Design review: a nanobody on the DUF2249 domain-containing protein of Vibrio tapetis

The surface this nanobody covers is mixed in character. At its center, a helix presents two phenylalanines with an aspartate beside them. Around that greasy patch lie a proline-rich loop with two neighboring arginines, the edge of a strand, and a more distant loop carrying a glutamate. The target is the DUF2249 domain-containing protein from Vibrio tapetis, possibly shown here as one domain of a longer sequence. All structures and outcomes below are computed, not measured: they are what a structure prediction model expects, and real binding may differ.

Target sequence: MDLQQVTSLDVSELEPPQPMQLITAALQKLAIGEVVSVKHRRIPFPLFDMLAGRFDYFCDEITSSHYQIYFWQLKDSKAKALAEHLSLNSRSKDQRDLEKLDLEKLALKKLGNHKSSSEHDK

Starting nanobody sequence: QVQLQESGGGLVQAGSSLRLACAATGSDFSSYNMGWYRQAPGKQRGMVAIISPYGTRIYADSVKGRFTISRDNAKNTVYLQMNSLKPEDTATYYCHADPYDVFGSREPPPSYWGQGTQVTVSS

Numbering simply runs along each chain as shown, so the nanobody numbers follow no antibody scheme.

In the starting model, the nanobody's CDR2 does much of the work on the helix. Its Ile50, Ser52, Thr56 and Ile58 all touch target Phe45; Thr56 and Ile58 also reach target Phe48. Ser52 and Thr56 hydrogen-bond to target Asp49, and Tyr54 lies against that same aspartate. Asn33 in CDR1 adds contact with Phe45. From CDR3, Tyr100 covers target Phe45 and Pro46 and hydrogen-bonds to Asp49, while Arg106 forms a salt bridge with target Glu15. In the framework, Met47 makes a backbone hydrogen bond to target Glu61, and Asp61 pairs with target Arg91. This is the first template.

The first step combines Tyr54Trp + Ile58Asp, both in CDR2. Tyr54 rests on target Asp49, and Ile58 sits among target Phe45, Phe48 and Cys59. The pair is strongly disfavored by the calculation, and the template stays. The model gives no dependable placement for the variant, so there are no new contacts to read. A charged aspartate is a poor match for the greasy surroundings of Ile58, which may contribute, but the two edits are not separated here.

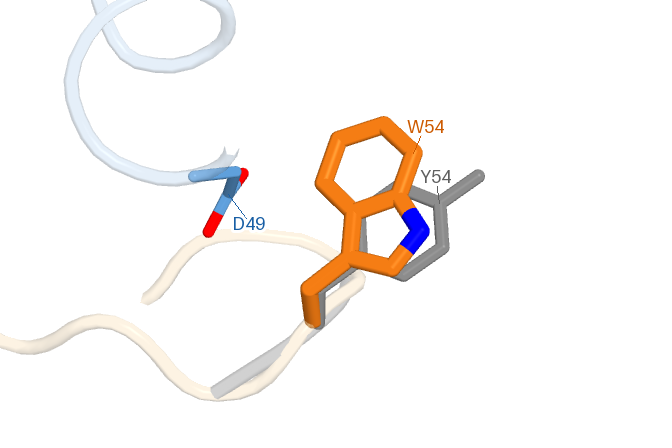
Close-up of Tyr54Trp laid onto the earlier design's pose, with the old side chain in gray, the new one in orange and target Asp49 in blue. In every panel, a dashed line is a polar contact in that particular model; a bond that most other predictions lack is treated as absent in the text.

The next step is a single edit, Thr56Leu. Thr56 touches target Phe45 and Phe48 and hydrogen-bonds to target Asp49. The leucine variant ranks far lower than the template, which is kept, and its interface is not reliably placed. Leucine can still offer a nonpolar surface to the phenylalanines, but it cannot hydrogen-bond to Asp49 through its side chain; that loss is a plausible cause.

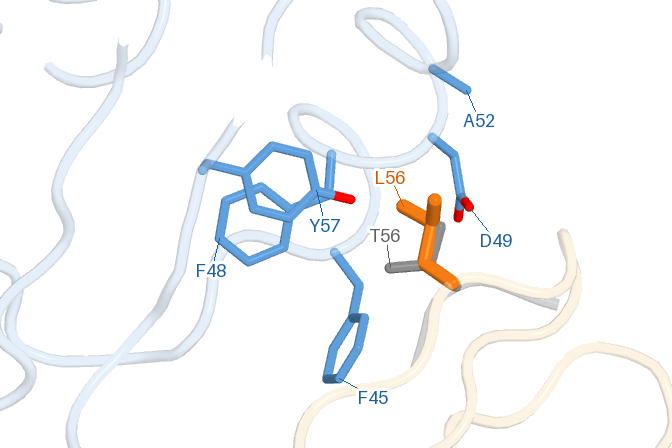
Close-up of Thr56Leu laid onto the earlier design's pose, with target Phe45, Phe48, Asp49, Ala52 and Tyr57.

Ile50Phe + Thr56Ser follows. Ile50 lies on target Phe45, and Thr56 has the contacts just described. Together the edits score below the template and are not carried forward, though the drop is smaller than in the two steps before. Here the model does show an interface: Phe50 still meets Phe45, and Ser56 keeps its hydrogen bonding to Asp49, adds a side-chain hydrogen bond to the target's backbone, and still touches Phe48. What Ser56 no longer touches is Phe45, perhaps because serine lacks threonine's methyl group. Whether that or the larger Phe50 costs more cannot be told.

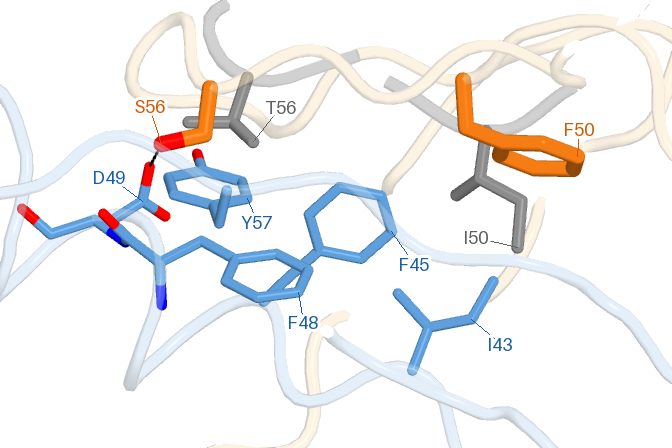
Close-up of Thr56Ser and Ile50Phe, with target Ile43, Phe45, Phe48, Asp49 and Tyr57.

Thr56Trp tests the same CDR2 position with a large aromatic ring in place of the residue that bridges target Phe45, Phe48 and Asp49. It is expected to reduce affinity severely, so Thr56 remains. No trustworthy arrangement emerges for Trp56. Its bulk is the likely problem, since the threonine it replaces is small and already in contact on several sides.

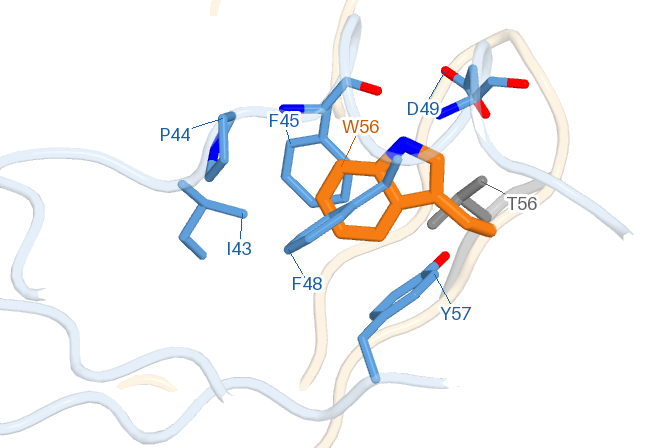
Close-up of Thr56Trp laid onto the earlier design's pose, with target Ile43, Pro44, Phe45, Phe48, Asp49 and Tyr57.

Asn33Asp + Asp101Gln changes CDR1 and CDR3 at once. Asn33 touches target Phe45; Asp101 only grazes target Arg42 and Pro46. The combination falls far below the template and is dropped, again without a pose that can be interpreted. One edit adds a negative charge beside an aromatic residue and the other removes one near an arginine, so either could be responsible.

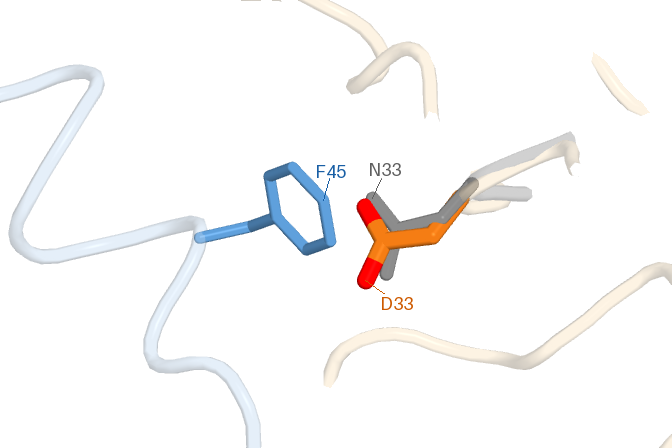
Close-up of Asn33Asp laid onto the earlier design's pose, with target Phe45.

Ser52Lys + Tyr100His alters two residues that both touch target Phe45 and hydrogen-bond to target Asp49; Tyr100 also covers target Pro46. The calculation strongly disfavors the pair, and the template is unchanged. The new side chains are not confidently positioned. Lysine's positive charge might be thought to suit Asp49, so charge alone does not account for the result, and the contacts do not show which edit matters more.

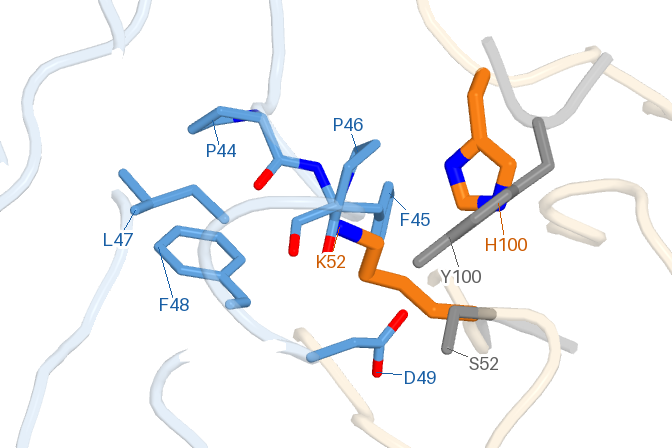
Close-up of Tyr100His and Ser52Lys laid onto the earlier design's pose, with target Pro44, Phe45, Pro46, Leu47, Phe48 and Asp49.

Ser52Asp + Tyr54Leu also works around target Asp49, to which Ser52 hydrogen-bonds and against which Tyr54 lies. This variant ranks far below the template and is left behind, with no settled interface to describe. An aspartate at position 52 would bring one negative charge toward another, a likely source of repulsion, although the Tyr54Leu edit may share the blame.

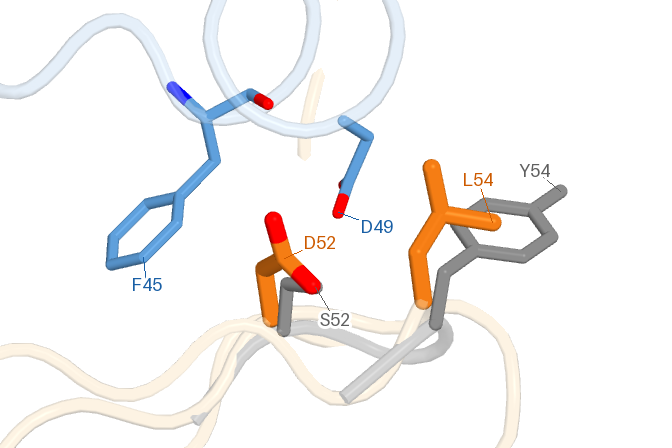
Close-up of Ser52Asp and Tyr54Leu laid onto the earlier design's pose, with target Phe45 and Asp49.

Arg106Ile moves to CDR3, where Arg106 forms its salt bridge with target Glu15. The variant ranks level with the template, and the arginine is retained. Ile106 has no lasting contact with the target, as expected of a side chain that cannot pair with an acid. The predicted affinity therefore seems to depend little on this salt bridge.

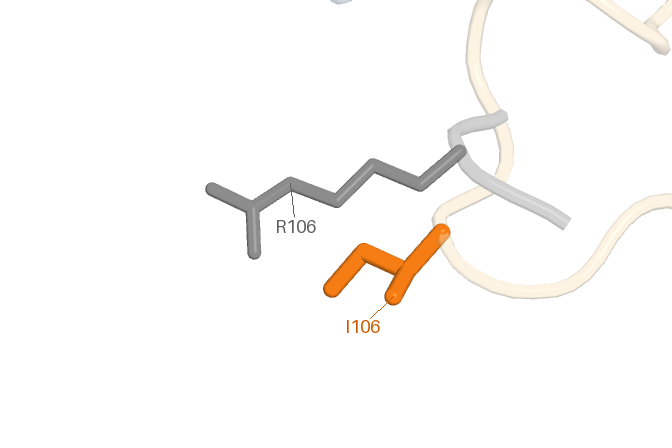
Close-up of Arg106Ile, with the old binder laid onto the new pose and no target residue close enough to be drawn.

Asp101Glu lengthens a CDR3 acid that makes only slight contact with target Arg42 and Pro46. It is expected to reduce affinity by a large margin, and Asp101 stays. The model cannot settle where Glu101 goes. Because the charge is the same, the extra length is the likelier culprit.

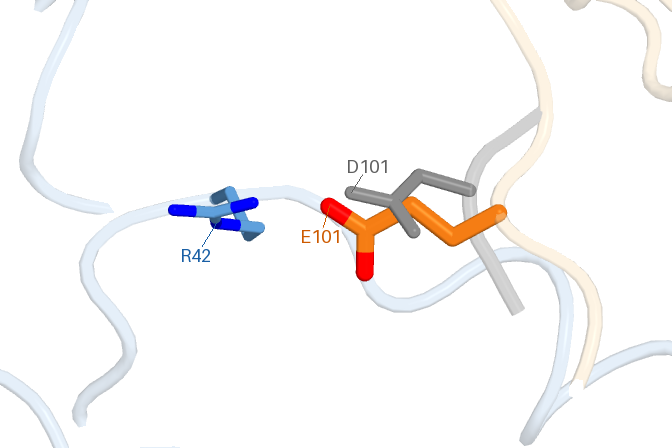
Close-up of Asp101Glu laid onto the earlier design's pose, with target Arg42.

Gly104Tyr puts a large aromatic side chain where the CDR3 glycine just brushes target Pro16 and Arg42. The variant scores far below the template, so the glycine remains. No reliable contacts are modelled for Tyr104. A rigid, bulky ring may simply not fit in the space the glycine leaves.

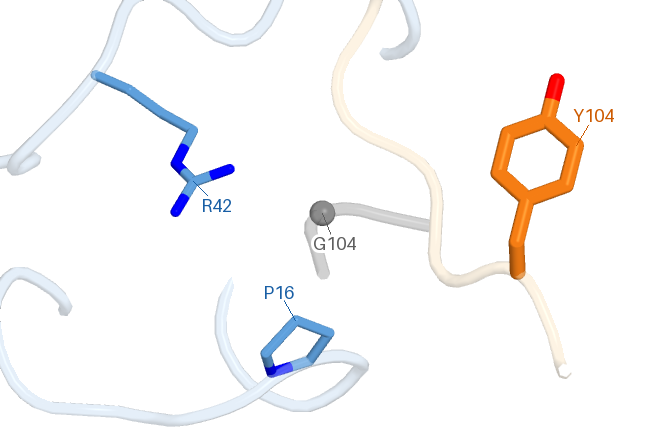
Close-up of Gly104Tyr laid onto the earlier design's pose, with target Pro16 and Arg42.

Tyr59Ser + Tyr100Leu removes two tyrosines. Tyr59, in CDR2, makes marginal contact with target Cys59, whereas Tyr100 covers target Phe45 and Pro46 and hydrogen-bonds to Asp49. The pair is heavily disfavored by the calculation and is not adopted; its interface is left undefined. Leucine cannot replace the hydrogen bond from Tyr100, which may explain part of the loss, but the edits are not tested apart.

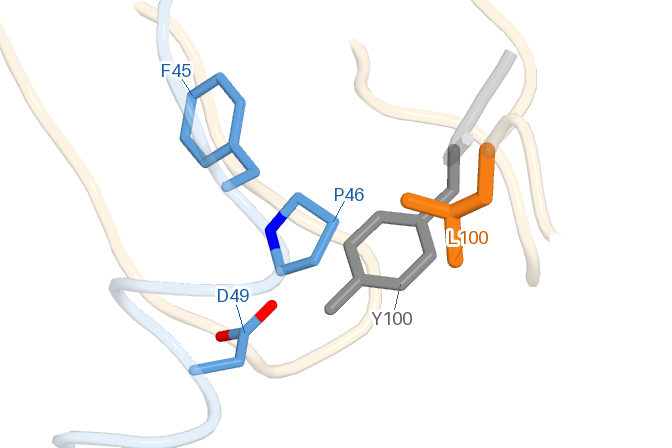
Close-up of Tyr100Leu laid onto the earlier design's pose, with target Phe45, Pro46 and Asp49.

Ser52Met + Val102Phe pairs a CDR2 edit with one in CDR3. Ser52 touches target Phe45 and hydrogen-bonds to Asp49; Val102 lightly meets target Met20 and Pro46. The variant ranks far lower, leaving the template as it is, and gives no firm contacts. Methionine lacks the hydroxyl that serves Asp49, a possible reason, though the larger Phe102 could also contribute.

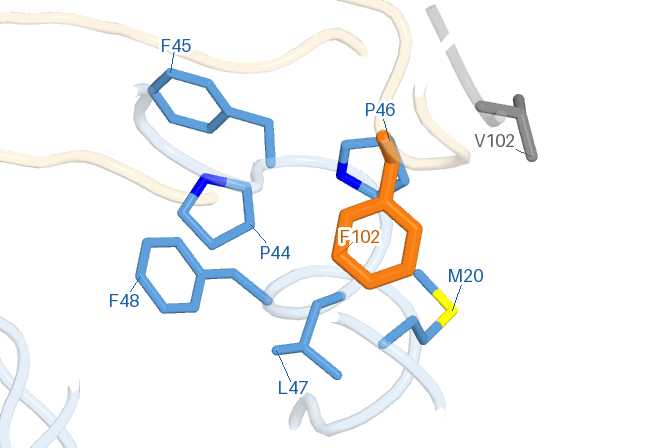
Close-up of Val102Phe laid onto the earlier design's pose, with target Met20, Pro44, Phe45, Pro46, Leu47 and Phe48.

Tyr54Trp now appears alone, replacing the tyrosine that lies on target Asp49. By itself it is expected to reduce affinity greatly, and Tyr54 is kept. The model again finds no dependable position for the tryptophan. Its greater size is one possible reason. The result also shows that this edit is enough to cause a large predicted loss without Ile58Asp.

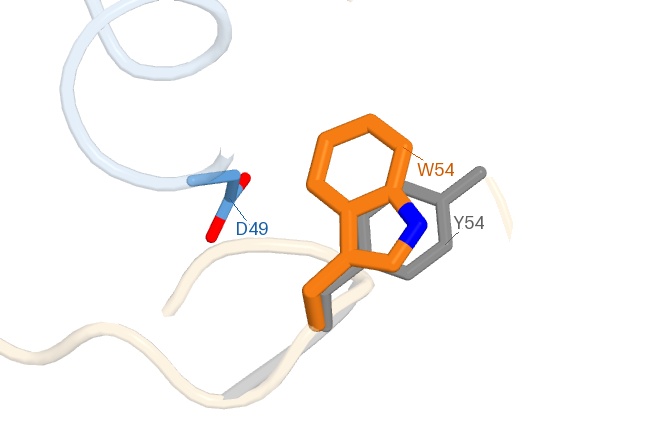
Close-up of Tyr54Trp laid onto the earlier design's pose, with target Asp49.

Val102Glu returns to the CDR3 valine that slightly touches target Met20 and Pro46. The edit is favored by the calculation, and Glu102 joins the template. Glu102 itself makes only slight contact with Pro46, while Ile58 of the nanobody gains contact with target Ile43. A negative charge may suit the general neighborhood of the target's arginines, but no such pairing is modelled, so the contacts do not really explain the gain.

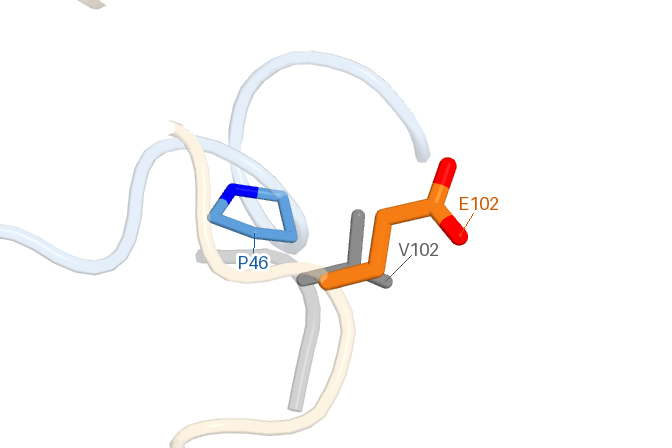
Close-up of Val102Glu, with target Pro46.

Thr56His is tried on the new template, where Thr56 still touches target Phe45 and Phe48 and hydrogen-bonds to Asp49. The variant scores far below, and the threonine stays. His56 has no clear placement. Histidine is polar and able to hydrogen-bond, so polarity alone is evidently not enough; its larger ring probably fits less well.

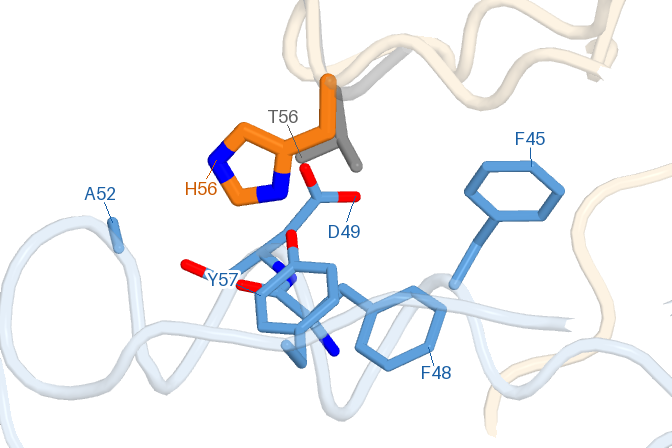
Close-up of Thr56His laid onto the earlier design's pose, with target Phe45, Phe48, Asp49, Ala52 and Tyr57.

Gly104Met + Pro108Gln changes two CDR3 residues at the edge of the interface: Gly104 grazes target Pro16, Arg41 and Arg42, and Pro108 has slight contact with Arg42. Together they rank above the template and are carried forward. Met104 makes a backbone hydrogen bond to Arg41 and covers Arg42, Pro44 and Pro46, while Gln108 settles against Arg42. Ile58 exchanges its contact with target Ile43 for one with Tyr57. Methionine's flexible, nonpolar side chain probably suits the prolines, but the share owed to each edit is unknown.

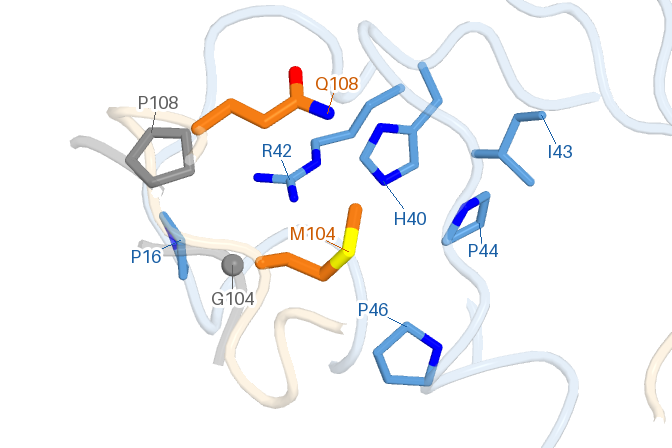
Close-up of Gly104Met and Pro108Gln, with target Pro16, His40, Arg42, Ile43, Pro44 and Pro46.

Glu102Phe exchanges the glutamate, which lightly touches target Pro46, for an aromatic residue. It is disfavored by the calculation, and Glu102 is retained. Phe102 makes the same slight contact with Pro46, so the contacts do not separate the two. Losing the negative charge is a possible reason, and one that also fits the lower rank of Val102.

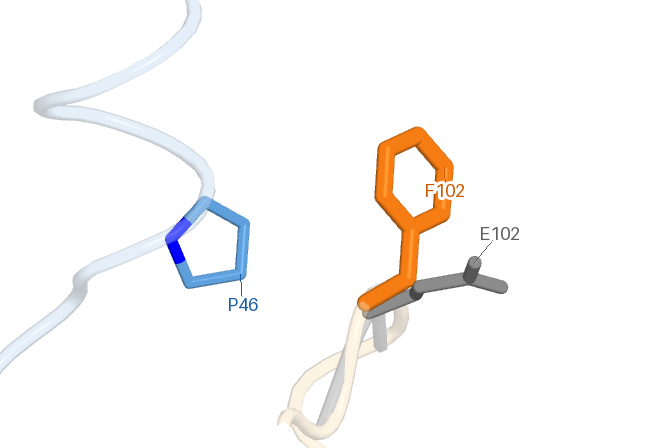
Close-up of Glu102Phe, with target Pro46.

The best design overall is therefore the starting nanobody with Val102Glu + Gly104Met + Pro108Gln, and it ranks far above the start. The model's confidence in its interface is moderate.

Final nanobody sequence: QVQLQESGGGLVQAGSSLRLACAATGSDFSSYNMGWYRQAPGKQRGMVAIISPYGTRIYADSVKGRFTISRDNAKNTVYLQMNSLKPEDTATYYCHADPYDEFMSREQPPSYWGQGTQVTVSS

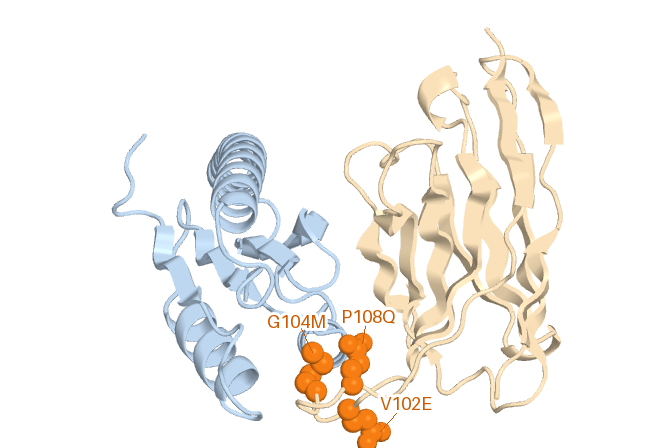
The whole final complex, with the target in pale blue, the binder in pale orange and the side chains that differ from the start as orange spheres.

Compared with the start, the final model also shows the nanobody's Asp101 in a salt bridge with target Arg42 and the backbone of Ser105 hydrogen-bonded to Arg41 and Arg42. The framework contact between Asp61 and target Arg91 is no longer among the main ones.

What this target wants from a binder, as far as the predictions go, is a compact, partly polar CDR2 over the helix and a CDR3 that follows the arginine and proline loop. Position 56 is the clearest case: it favors a small side chain with a hydroxyl, able to meet both Phe45 and Phe48 while hydrogen-bonding to Asp49. Leucine, tryptophan and histidine all fare far worse there, and serine is worse in company with Ile50Phe. Position 54 favors tyrosine over tryptophan. At positions 52 and 100, the serine and tyrosine that reach Asp49 look worth keeping, although every replacement was tested alongside another edit. The same caution covers Asn33, Ile50 and Ile58.

In CDR3, position 101 favors the shorter acid, aspartate, over glutamate, and position 102 favors glutamate over valine or phenylalanine, for reasons the contacts leave open. Position 104 appears to accept a flexible nonpolar side chain such as methionine but not tyrosine, with glutamine at 108 as its tested partner. Arg106 looks open to change, since losing its salt bridge with Glu15 makes little predicted difference. The main things to avoid are bulky rings at 54, 56 and 104, and edits that give up the hydrogen bonds to Asp49.